# Fitting an antibody to a Flavobacteriaceae arsenate reductase

The starting design is an antibody Fv set against an acidic helix and a neighbouring loop of an arsenate reductase from Flavobacteriaceae. All structures and binding effects here are computed estimates that would need confirming by experiment.

Target: MIVIYHNPDSKNSNSCLEILETSKHDTQKIKYQDKPLDAIKLQKIINILKISPLEIIRTNEPLWKEKFEHLIKSGVEFTDQEYIEIMIEHQELIERPIVINGQKAVIGKQSKKIFEISS

Starting design: VH: QVQLQQSGAELARPGASVKLSCKASGYTDTRYSINWVKQRTGQGLEWIGEISMLVGFTYYNEKFKGKATLTADKSSSTAYMQLSSLTSEDSAVYFCTRSPSYFSPEPNPFDYWGQGTLVTVSA VL: QAVVTQESALTTSPGETVTLTCRSSTGAVADIYYANWVQEKPDHLFTGLIGGTSSRAPGVPARFSGSLIGDKAALTITGAQTEDEAIYFCALKGIRNAVFGGGTKLTVL

Predicted structure:
Amino acid sequence: MIVIYHNPDSKNSNSCLEILETSKHDTQKIKYQDKPLDAIKLQKIINILKISPLEIIRTNEPLWKEKFEHLIKSGVEFTDQEYIEIMIEHQELIERPIVINGQKAVIGKQSKKIFEISS
Amino acid sequence: QVQLQQSGAELARPGASVKLSCKASGYTDTRYSINWVKQRTGQGLEWIGEISMLVGFTYYNEKFKGKATLTADKSSSTAYMQLSSLTSEDSAVYFCTRSPSYFSPEPNPFDYWGQGTLVTVSA
Amino acid sequence: QAVVTQESALTTSPGETVTLTCRSSTGAVADIYYANWVQEKPDHLFTGLIGGTSSRAPGVPARFSGSLIGDKAALTITGAQTEDEAIYFCALKGIRNAVFGGGTKLTVL
Repeated sequence: MIVIYHNPDSKNSNSCLEILETSKHDTQKIKYQDKPLDAIKLQKIINILKISPLEIIRTNEPLWKEKFEHLIKSGVEFTDQEYIEIMIEHQELIERPIVINGQKAVIGKQSKKIFEISS
Repeated sequence: QVQLQQSGAELARPGASVKLSCKASGYTDTRYSINWVKQRTGQGLEWIGEISMLVGFTYYNEKFKGKATLTADKSSSTAYMQLSSLTSEDSAVYFCTRSPSYFSPEPNPFDYWGQGTLVTVSA
Repeated sequence: QAVVTQESALTTSPGETVTLTCRSSTGAVADIYYANWVQEKPDHLFTGLIGGTSSRAPGVPARFSGSLIGDKAALTITGAQTEDEAIYFCALKGIRNAVFGGGTKLTVL
């Protein structure tokens, strides 16, 4: 079963859904407004993706630029856990889509790689 | 309603350790930290540290590193503080209080307080 | 090590406006610290009044307000009541720490 964490306001997320809907794989869709990610789940996703937490943050968002980028410019160095906490508190900062098939995952604009995580 | 219930008074000898507890009830969410605060007679409040009930992060006031150890049992919504190598300077009332994450959009820390736990260290 | 400084004592009268201040030894309060105000009444009765520098906690009377005045945090009581006689602590909350001030004893005569 393929799991997709999607944002219906995201073009990349909607494109990914169309690809999955034309496939023959069973798909579980999780909209972030219905089920926000918790810290345990987010940490597991980061581990599967093998990336730093910063790499899944939407740093183009006005909230990030206004509040968190300002802290960095003031000399704050966030830890990985603090990045996770920021994302938990501000779910819109988490890059979506996130598509998981067992131990494999893809994120964001890599959605065309969905076929690479199919069995 | 949200309540923080602390464990009872402690009487200890110098060099011993004590473990205080702070149980949260009436919860809505685990996205908060429990902070520990020391108040000695005739003195103000000293922040000891905090522990996230969600992820287990701890932050300590440098003054209390090595003195205090914060832990939590998320399943019972209980935070603990162990004070080690007790001296007479550790005799105080210790409070737990709740705060949201610093990154929370509604940061109203220290809104709910426990009743305090008296620790007396005597020879 | 940051030190938070508050007035040691202030006296006011019912109906008057009084302002308590809170200053950090390490500079302006506004940058990376949120100022918080906590009231202590007899028998260790602590009540959170203001968080996030200006946000009133639920159930706190509207006469209590928080603000920044220059490089200081301020708690203003507009129309003080006799029941407001208490000790008021400022706490500066950062990402990884918090620092309490010495407290201000407010007398309402």

Binder residues carry H: for the heavy chain or L: for the light, numbered sequentially along each chain. Unprefixed residues belong to the target.

H:Phe103, in CDR-H3, nestles among Phe68, Phe78, Glu82, Glu85 and Ile86. Glu82 also takes a hydrogen bond from H:Tyr59 and a salt bridge from L:Arg96, while Glu89 pairs with H:Arg31. Each variant is compared with the baseline, the best design so far.

## Tyrosine in place of H:Phe57

Problem: This CDR-H2 ring rests against Gln81. Should adding a hydroxyl be considered a gain-of-binding mutation?

Solution: No, predicted binding is neutral, and the baseline stays. Tyrosine packs against Glu85 and hydrogen-bonds to it, while H:Arg31 adds packing on Glu89. The new bond may only offset the lost Gln81 contact.

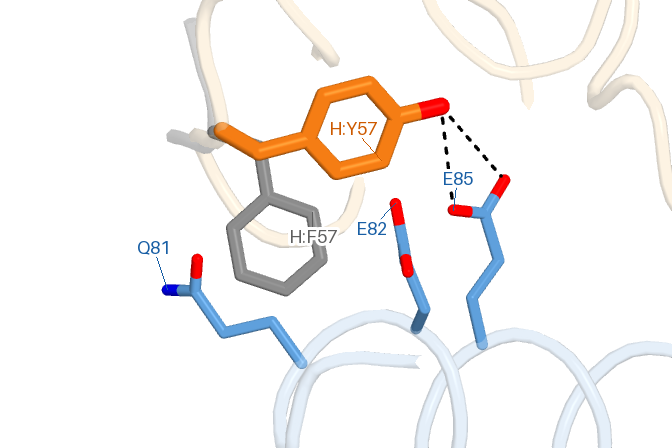
Tyrosine in place of H:Phe57 near Gln81, Glu82 and Glu85, with the old side chain gray, the new one orange and the target's residues blue. Only one of the repeated predictions is pictured each time, with dashes for its possible hydrogen bonds; the text follows the consensus of the predictions, so the two can differ.

## Histidine in place of H:Ser101, aspartate of H:Phe103, leucine of H:Ser104, lysine of L:Arg96

Problem: H:Ser101 touches Glu89, H:Phe103 sits in its aromatic pocket, and H:Ser104 grazes Lys67 and Glu89. L:Arg96 holds Glu82 and the Glu77 backbone. Is binding impaired?

Solution: Yes, it is predicted to be impaired, and no reliable pose emerges. Aspartate among aromatic rings and glutamates is a likely liability, though the mutations cannot be judged separately.

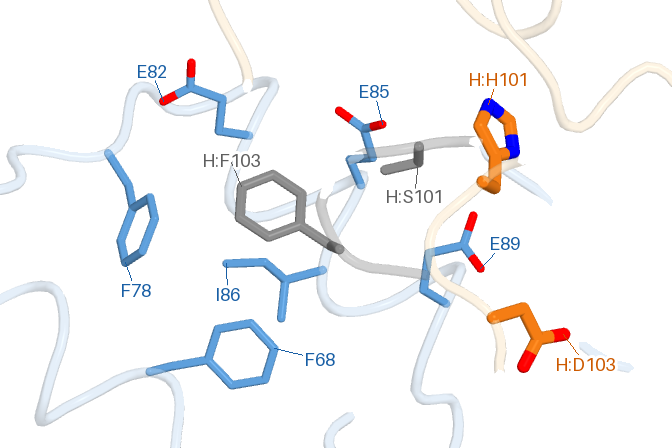
Aspartate at H:103 and histidine at H:101, overlaid on the baseline's pose near Phe68, Phe78, Glu82, Glu85 and Glu89.

## Lysine in place of H:Pro105

Problem: This CDR-H3 proline leans on His90. Can I order the lysine variant without worrying about losing binding?

Solution: Yes, computed binding holds steady, though the baseline is kept. Lysine retains His90 and reaches Leu63. It forms no salt bridge, which may be why its charge brings no benefit.

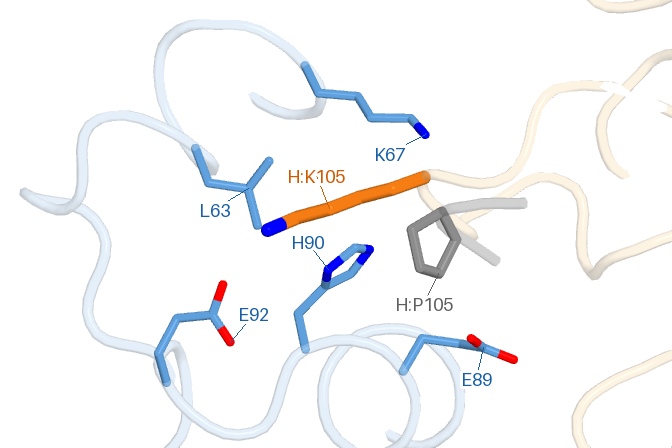
Lysine in place of H:Pro105, with Leu63, Lys67, Glu89 and His90.

## Tyrosine in place of H:Arg31, methionine of H:Tyr102, lysine of H:Pro105

Problem: H:Arg31 pairs with Glu89, H:Tyr102 brushes Leu71, and H:Pro105 meets His90. Is this a gain-of-affinity combination?

Solution: No, modelled affinity falls and the placement becomes uncertain. The lysine was tolerated alone, so suspicion falls on the lost salt bridge, the methionine or their interplay.

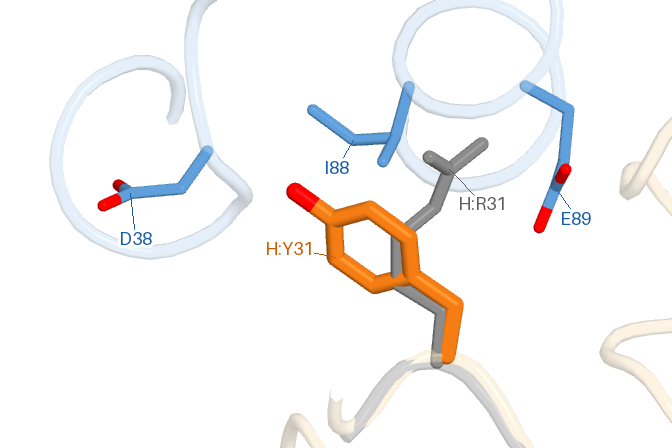
Tyrosine at H:31, overlaid on the baseline's pose near Asp38, Ile88 and Glu89.

## Glycine in place of H:Ser101, leucine of H:Pro105, tyrosines of L:Asp31 and L:Arg96

Problem: The heavy-chain pair touch Glu89 and His90, L:Arg96 grips Glu77 and Glu82, and L:Asp31 has no steady partner. Does this variant compromise binding relative to the baseline?

Solution: Yes, the prediction is weaker binding, with no dependable pose. Tyrosine cannot replace arginine's charge beside Glu82, and losing proline while adding glycine could loosen CDR-H3.

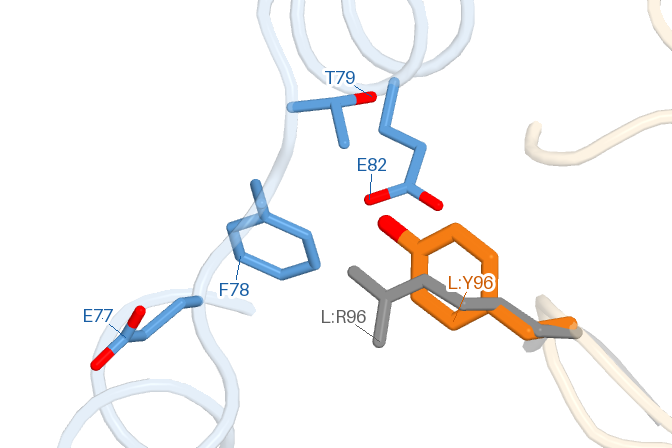
Tyrosine at L:96, overlaid on the baseline's pose near Glu77, Phe78, Thr79 and Glu82.

## Aspartate in place of H:Arg31, threonine of H:Ser101, leucine of H:Ser104

Problem: All three old residues lie by Glu89, H:Arg31 as its salt-bridge partner. What consequence do these mutations have for binding?

Solution: Binding is expected to weaken, and the complex no longer models convincingly. Aspartate may repel Glu89, and the larger CDR-H3 side chains may crowd the helix.

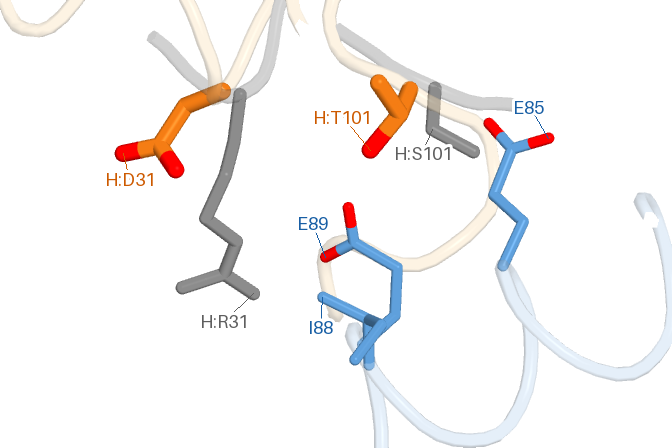
Aspartate at H:31 and threonine at H:101, overlaid on the baseline's pose near Glu85, Ile88 and Glu89.

## Alanine in place of H:Phe57, valine of H:Tyr102, tryptophan of L:Lys93, glycine of L:Asn97

Problem: H:Phe57 covers Gln81 and H:Tyr102 skims Leu71, while the two CDR-L3 residues make no lasting contact. Should this be considered a gain-of-binding variant?

Solution: No, it loses predicted binding and has no trustworthy pose. Removing two rings may cost packing, but a reshaped CDR-L3 could also be responsible.

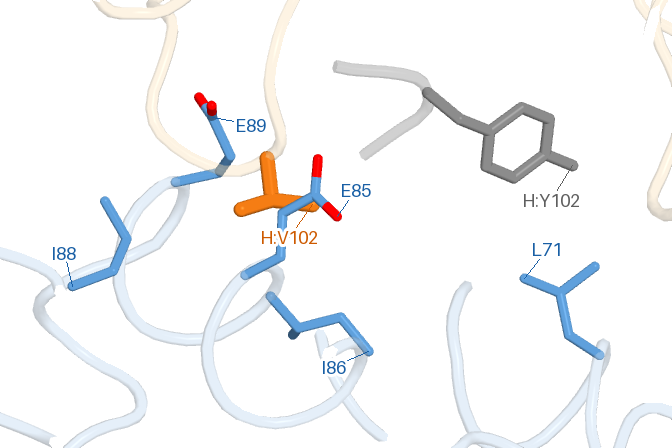
Valine at H:102, overlaid on the baseline's pose near Leu71, Glu85, Ile86 and Glu89.

## Leucine in place of L:Ile95

Problem: This CDR-L3 isoleucine presses against Val76 and Glu82. Is binding impaired by its isomer?

Solution: Yes, computed binding is impaired, and the docking turns uncertain. Size and hydrophobicity hardly change, so isoleucine's branch near the backbone probably matters for the fit or the loop's shape.

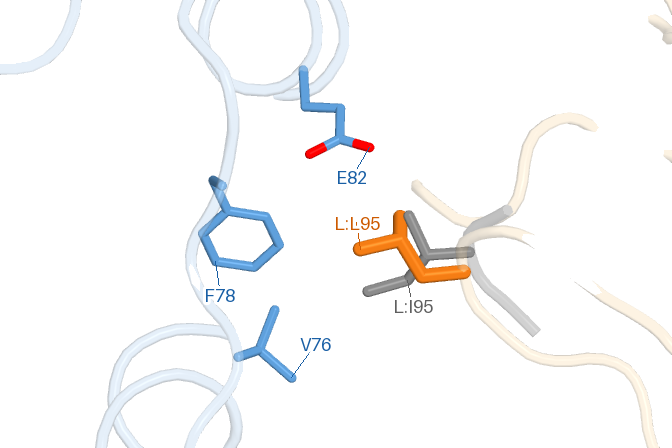
Leucine in place of L:Ile95, with Val76, Phe78 and Glu82.

## Phenylalanine in place of H:Asp29

Problem: This CDR-H1 aspartate has no steady target contact. Can I order the variant without risking binding?

Solution: Yes, predicted binding improves, and this becomes the baseline. Phenylalanine makes no steady contact either, although H:Val55 gains packing on Glu85. The effect looks indirect: antibodies often have a hydrophobic residue here supporting CDR-H1, and removing a negative charge may suit an acidic target.

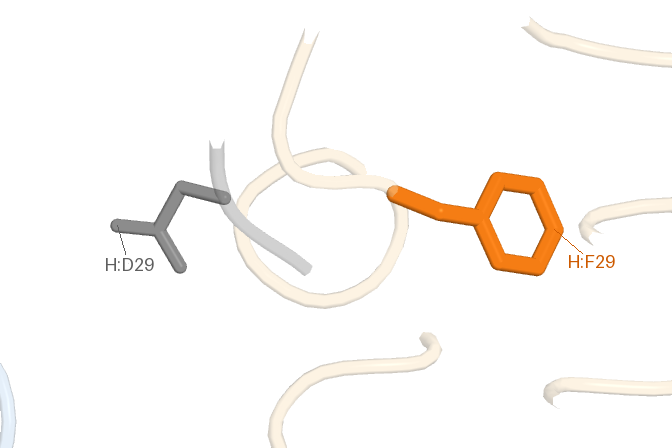
Phenylalanine in place of H:Asp29, with the old binder overlaid on the new pose and no target residue close enough to draw.

## Histidine in place of H:Ser52, phenylalanine of H:Tyr102, glycine of L:Ile32

Problem: H:Ser52 has no regular partner, H:Tyr102 grazes Leu71 and Glu85, and L:Ile32 packs against Leu71. Is this a gain-of-affinity combination?

Solution: No, predicted affinity drops sharply, leaving no reliable pose. Altering both neighbours of Leu71 at once might destabilize that edge of the interface.

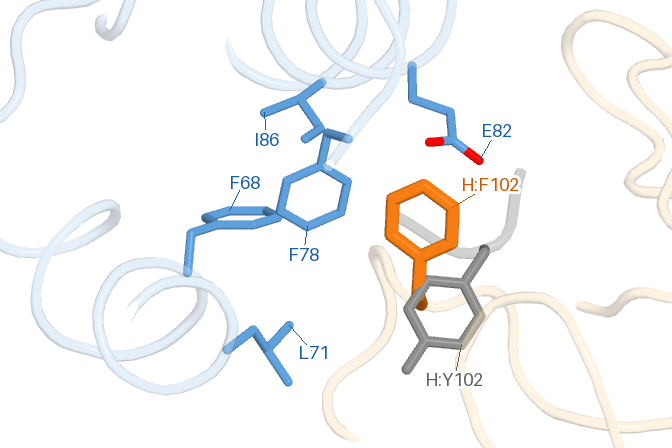
Phenylalanine in place of H:Tyr102, with Phe68, Leu71, Phe78, Glu82 and Ile86.

## Histidine in place of H:Ser52, phenylalanine of H:Tyr102, glycine of L:Asp31

Problem: The same heavy-chain mutations now come with glycine at L:Asp31, which makes no steady contact. Does this compromise binding relative to the baseline?

Solution: No, it roughly matches it in the model, so the baseline stands. Histidine hydrogen-bonds to Glu85, H:Phe57 gains packing there, and H:Phe102 brushes Lys67 and Leu71. H:Ser101 loses packing on Glu85 and Glu89, perhaps cancelling the gains. The contrast with the previous variant suggests L:Ile32 matters in this background.

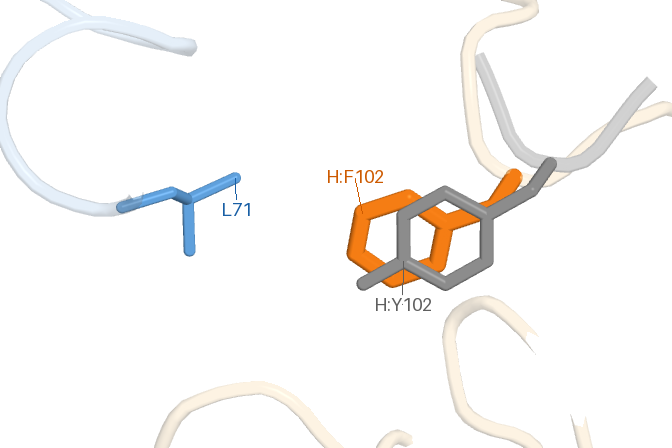
Phenylalanine in place of H:Tyr102, beside Leu71.

## Arginine in place of H:Tyr59, alanine of H:Ser101, lysine of H:Ser104, leucine of L:Ile32

Problem: H:Tyr59 hydrogen-bonds to Glu82 and H:Ser101 to Glu85. H:Ser104 skims Lys67 and Glu89, and L:Ile32 rests on Leu71. What happens to binding?

Solution: Modelled binding becomes much weaker, with no convincing placement. Two hydroxyls that bond to glutamates are gone, and added positive charge apparently cannot compensate.

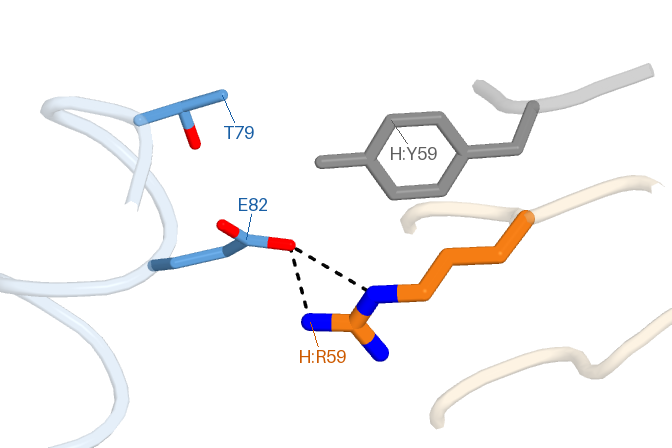
Arginine in place of H:Tyr59, with Thr79 and Glu82.

## Histidine in place of H:Ser52, isoleucine of H:Pro109, glycine of L:Ile32, asparagine of L:Ser55

Problem: Of these residues, only L:Ile32 steadily touches the target, at Leu71. Should this be considered a gain-of-binding variant?

Solution: Yes, it gains predicted binding, and all four mutations enter the baseline. Histidine packs on Glu85 and hydrogen-bonds to it, while the other new residues make no steady contact. H:Phe57 picks up Glu85, H:Pro105 Glu89 and L:Ile95 Phe78. H:Ser101 loses packing on Glu85 and Glu89, and H:Phe103 loses Phe68.

Histidine plausibly helps, but it also appeared in a neutral variant and a much poorer one, so credit belongs to the combination. Glycine at L:32 is tolerated here, with H:Tyr102 intact.

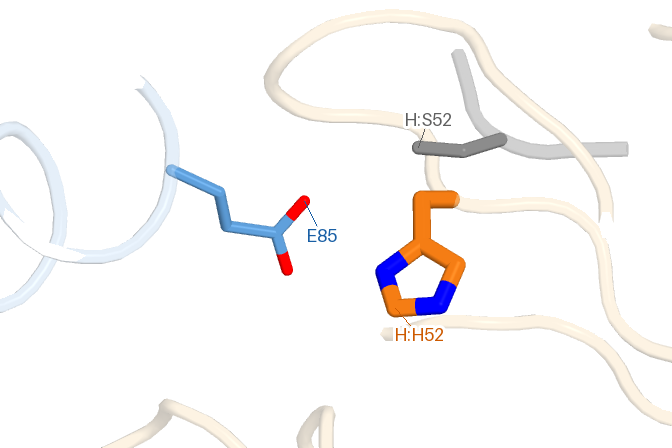
Histidine in place of H:Ser52, beside Glu85.

## Serine in place of H:His52, threonine of H:Val55, alanine of H:Phe57, asparagine of H:Ile109

Problem: H:His52 bonds to Glu85, while H:Val55 and H:Phe57 together cover Gln81, Glu82, Ile84 and Glu85. H:Ile109 has no steady contact. Is binding impaired?

Solution: Yes, severely in the prediction, and no dependable pose remains. Smaller or more polar side chains probably strip away much of CDR-H2's grip on the helix.

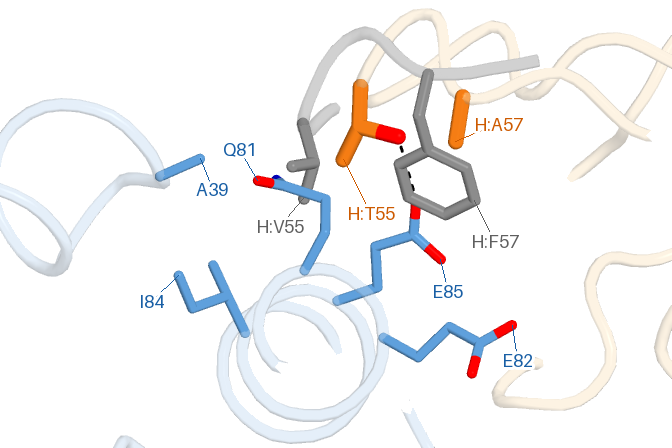
Threonine at H:55 and alanine at H:57, with Ala39, Gln81, Glu82, Ile84 and Glu85.

## Asparagines in place of H:Arg31 and H:Ser33, lysine of H:Glu106

Problem: None of these holds the target steadily in the current baseline, including H:Arg31. Can I order this variant without worrying about losing binding?

Solution: Yes, binding is predicted to improve, and all three mutations are kept. Only H:Asn33 reaches the target, grazing Glu85. H:Phe103 regains Phe68, while L:Ile95 loses Phe78. These shifts explain little, though replacing glutamate with lysine might ease repulsion from the acidic surface.

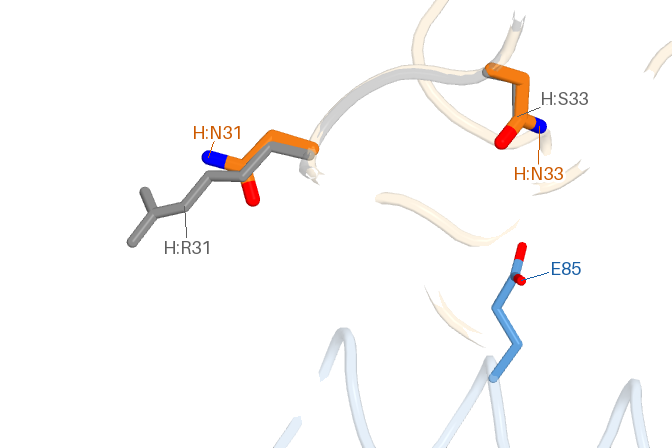
Asparagines in place of H:Arg31 and H:Ser33, with Glu85.

## What this target wants

That last variant is the best overall, with a confidently modelled interface and far better predicted binding than the start.

Final design: VH: QVQLQQSGAELARPGASVKLSCKASGYTFTNYNINWVKQRTGQGLEWIGEIHMLVGFTYYNEKFKGKATLTADKSSSTAYMQLSSLTSEDSAVYFCTRSPSYFSPKPNIFDYWGQGTLVTVSA VL: QAVVTQESALTTSPGETVTLTCRSSTGAVADGYYANWVQEKPDHLFTGLIGGTSNRAPGVPARFSGSLIGDKAALTITGAQTEDEAIYFCALKGIRNAVFGGGTKLTVL

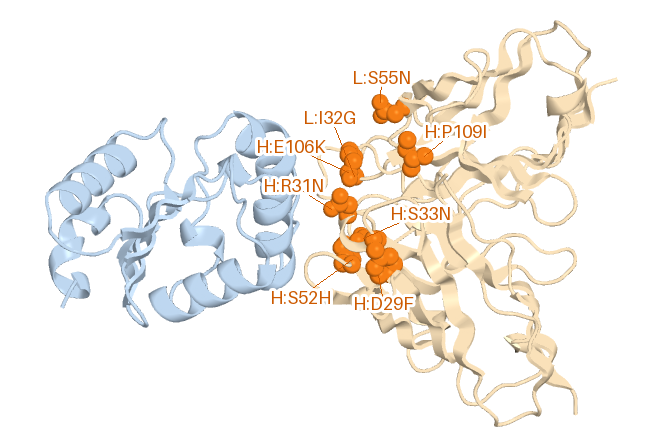
The final complex, with the target pale blue, the binder pale orange and side chains that differ from the start as orange spheres.

The predictions favor an aromatic ring at H:103, between Phe68, Phe78 and Ile86, with its backbone bonded to His90. They favor hydrogen-bond donors for the glutamates: H:His52 and H:Ser101 for Glu85, and H:Tyr59 with the positively charged L:Arg96 for Glu82.

Hydrophobic side chains complete the fit. H:Leu54 covers Ile88 and Glu89, H:Val55 and H:Phe57 lie along the same helix, and L:Ile95 meets Leu71 and Val76. Away from the contacts, phenylalanine is preferred to aspartate at H:29, whereas the original salt bridge to Glu89 appears dispensable.

The predictions argue against leucine at L:95. With less certainty, since these mutations came in groups, they also discourage acidic residues facing the glutamates, shrinking H:Phe57, and replacing H:Ser101 or L:Arg96.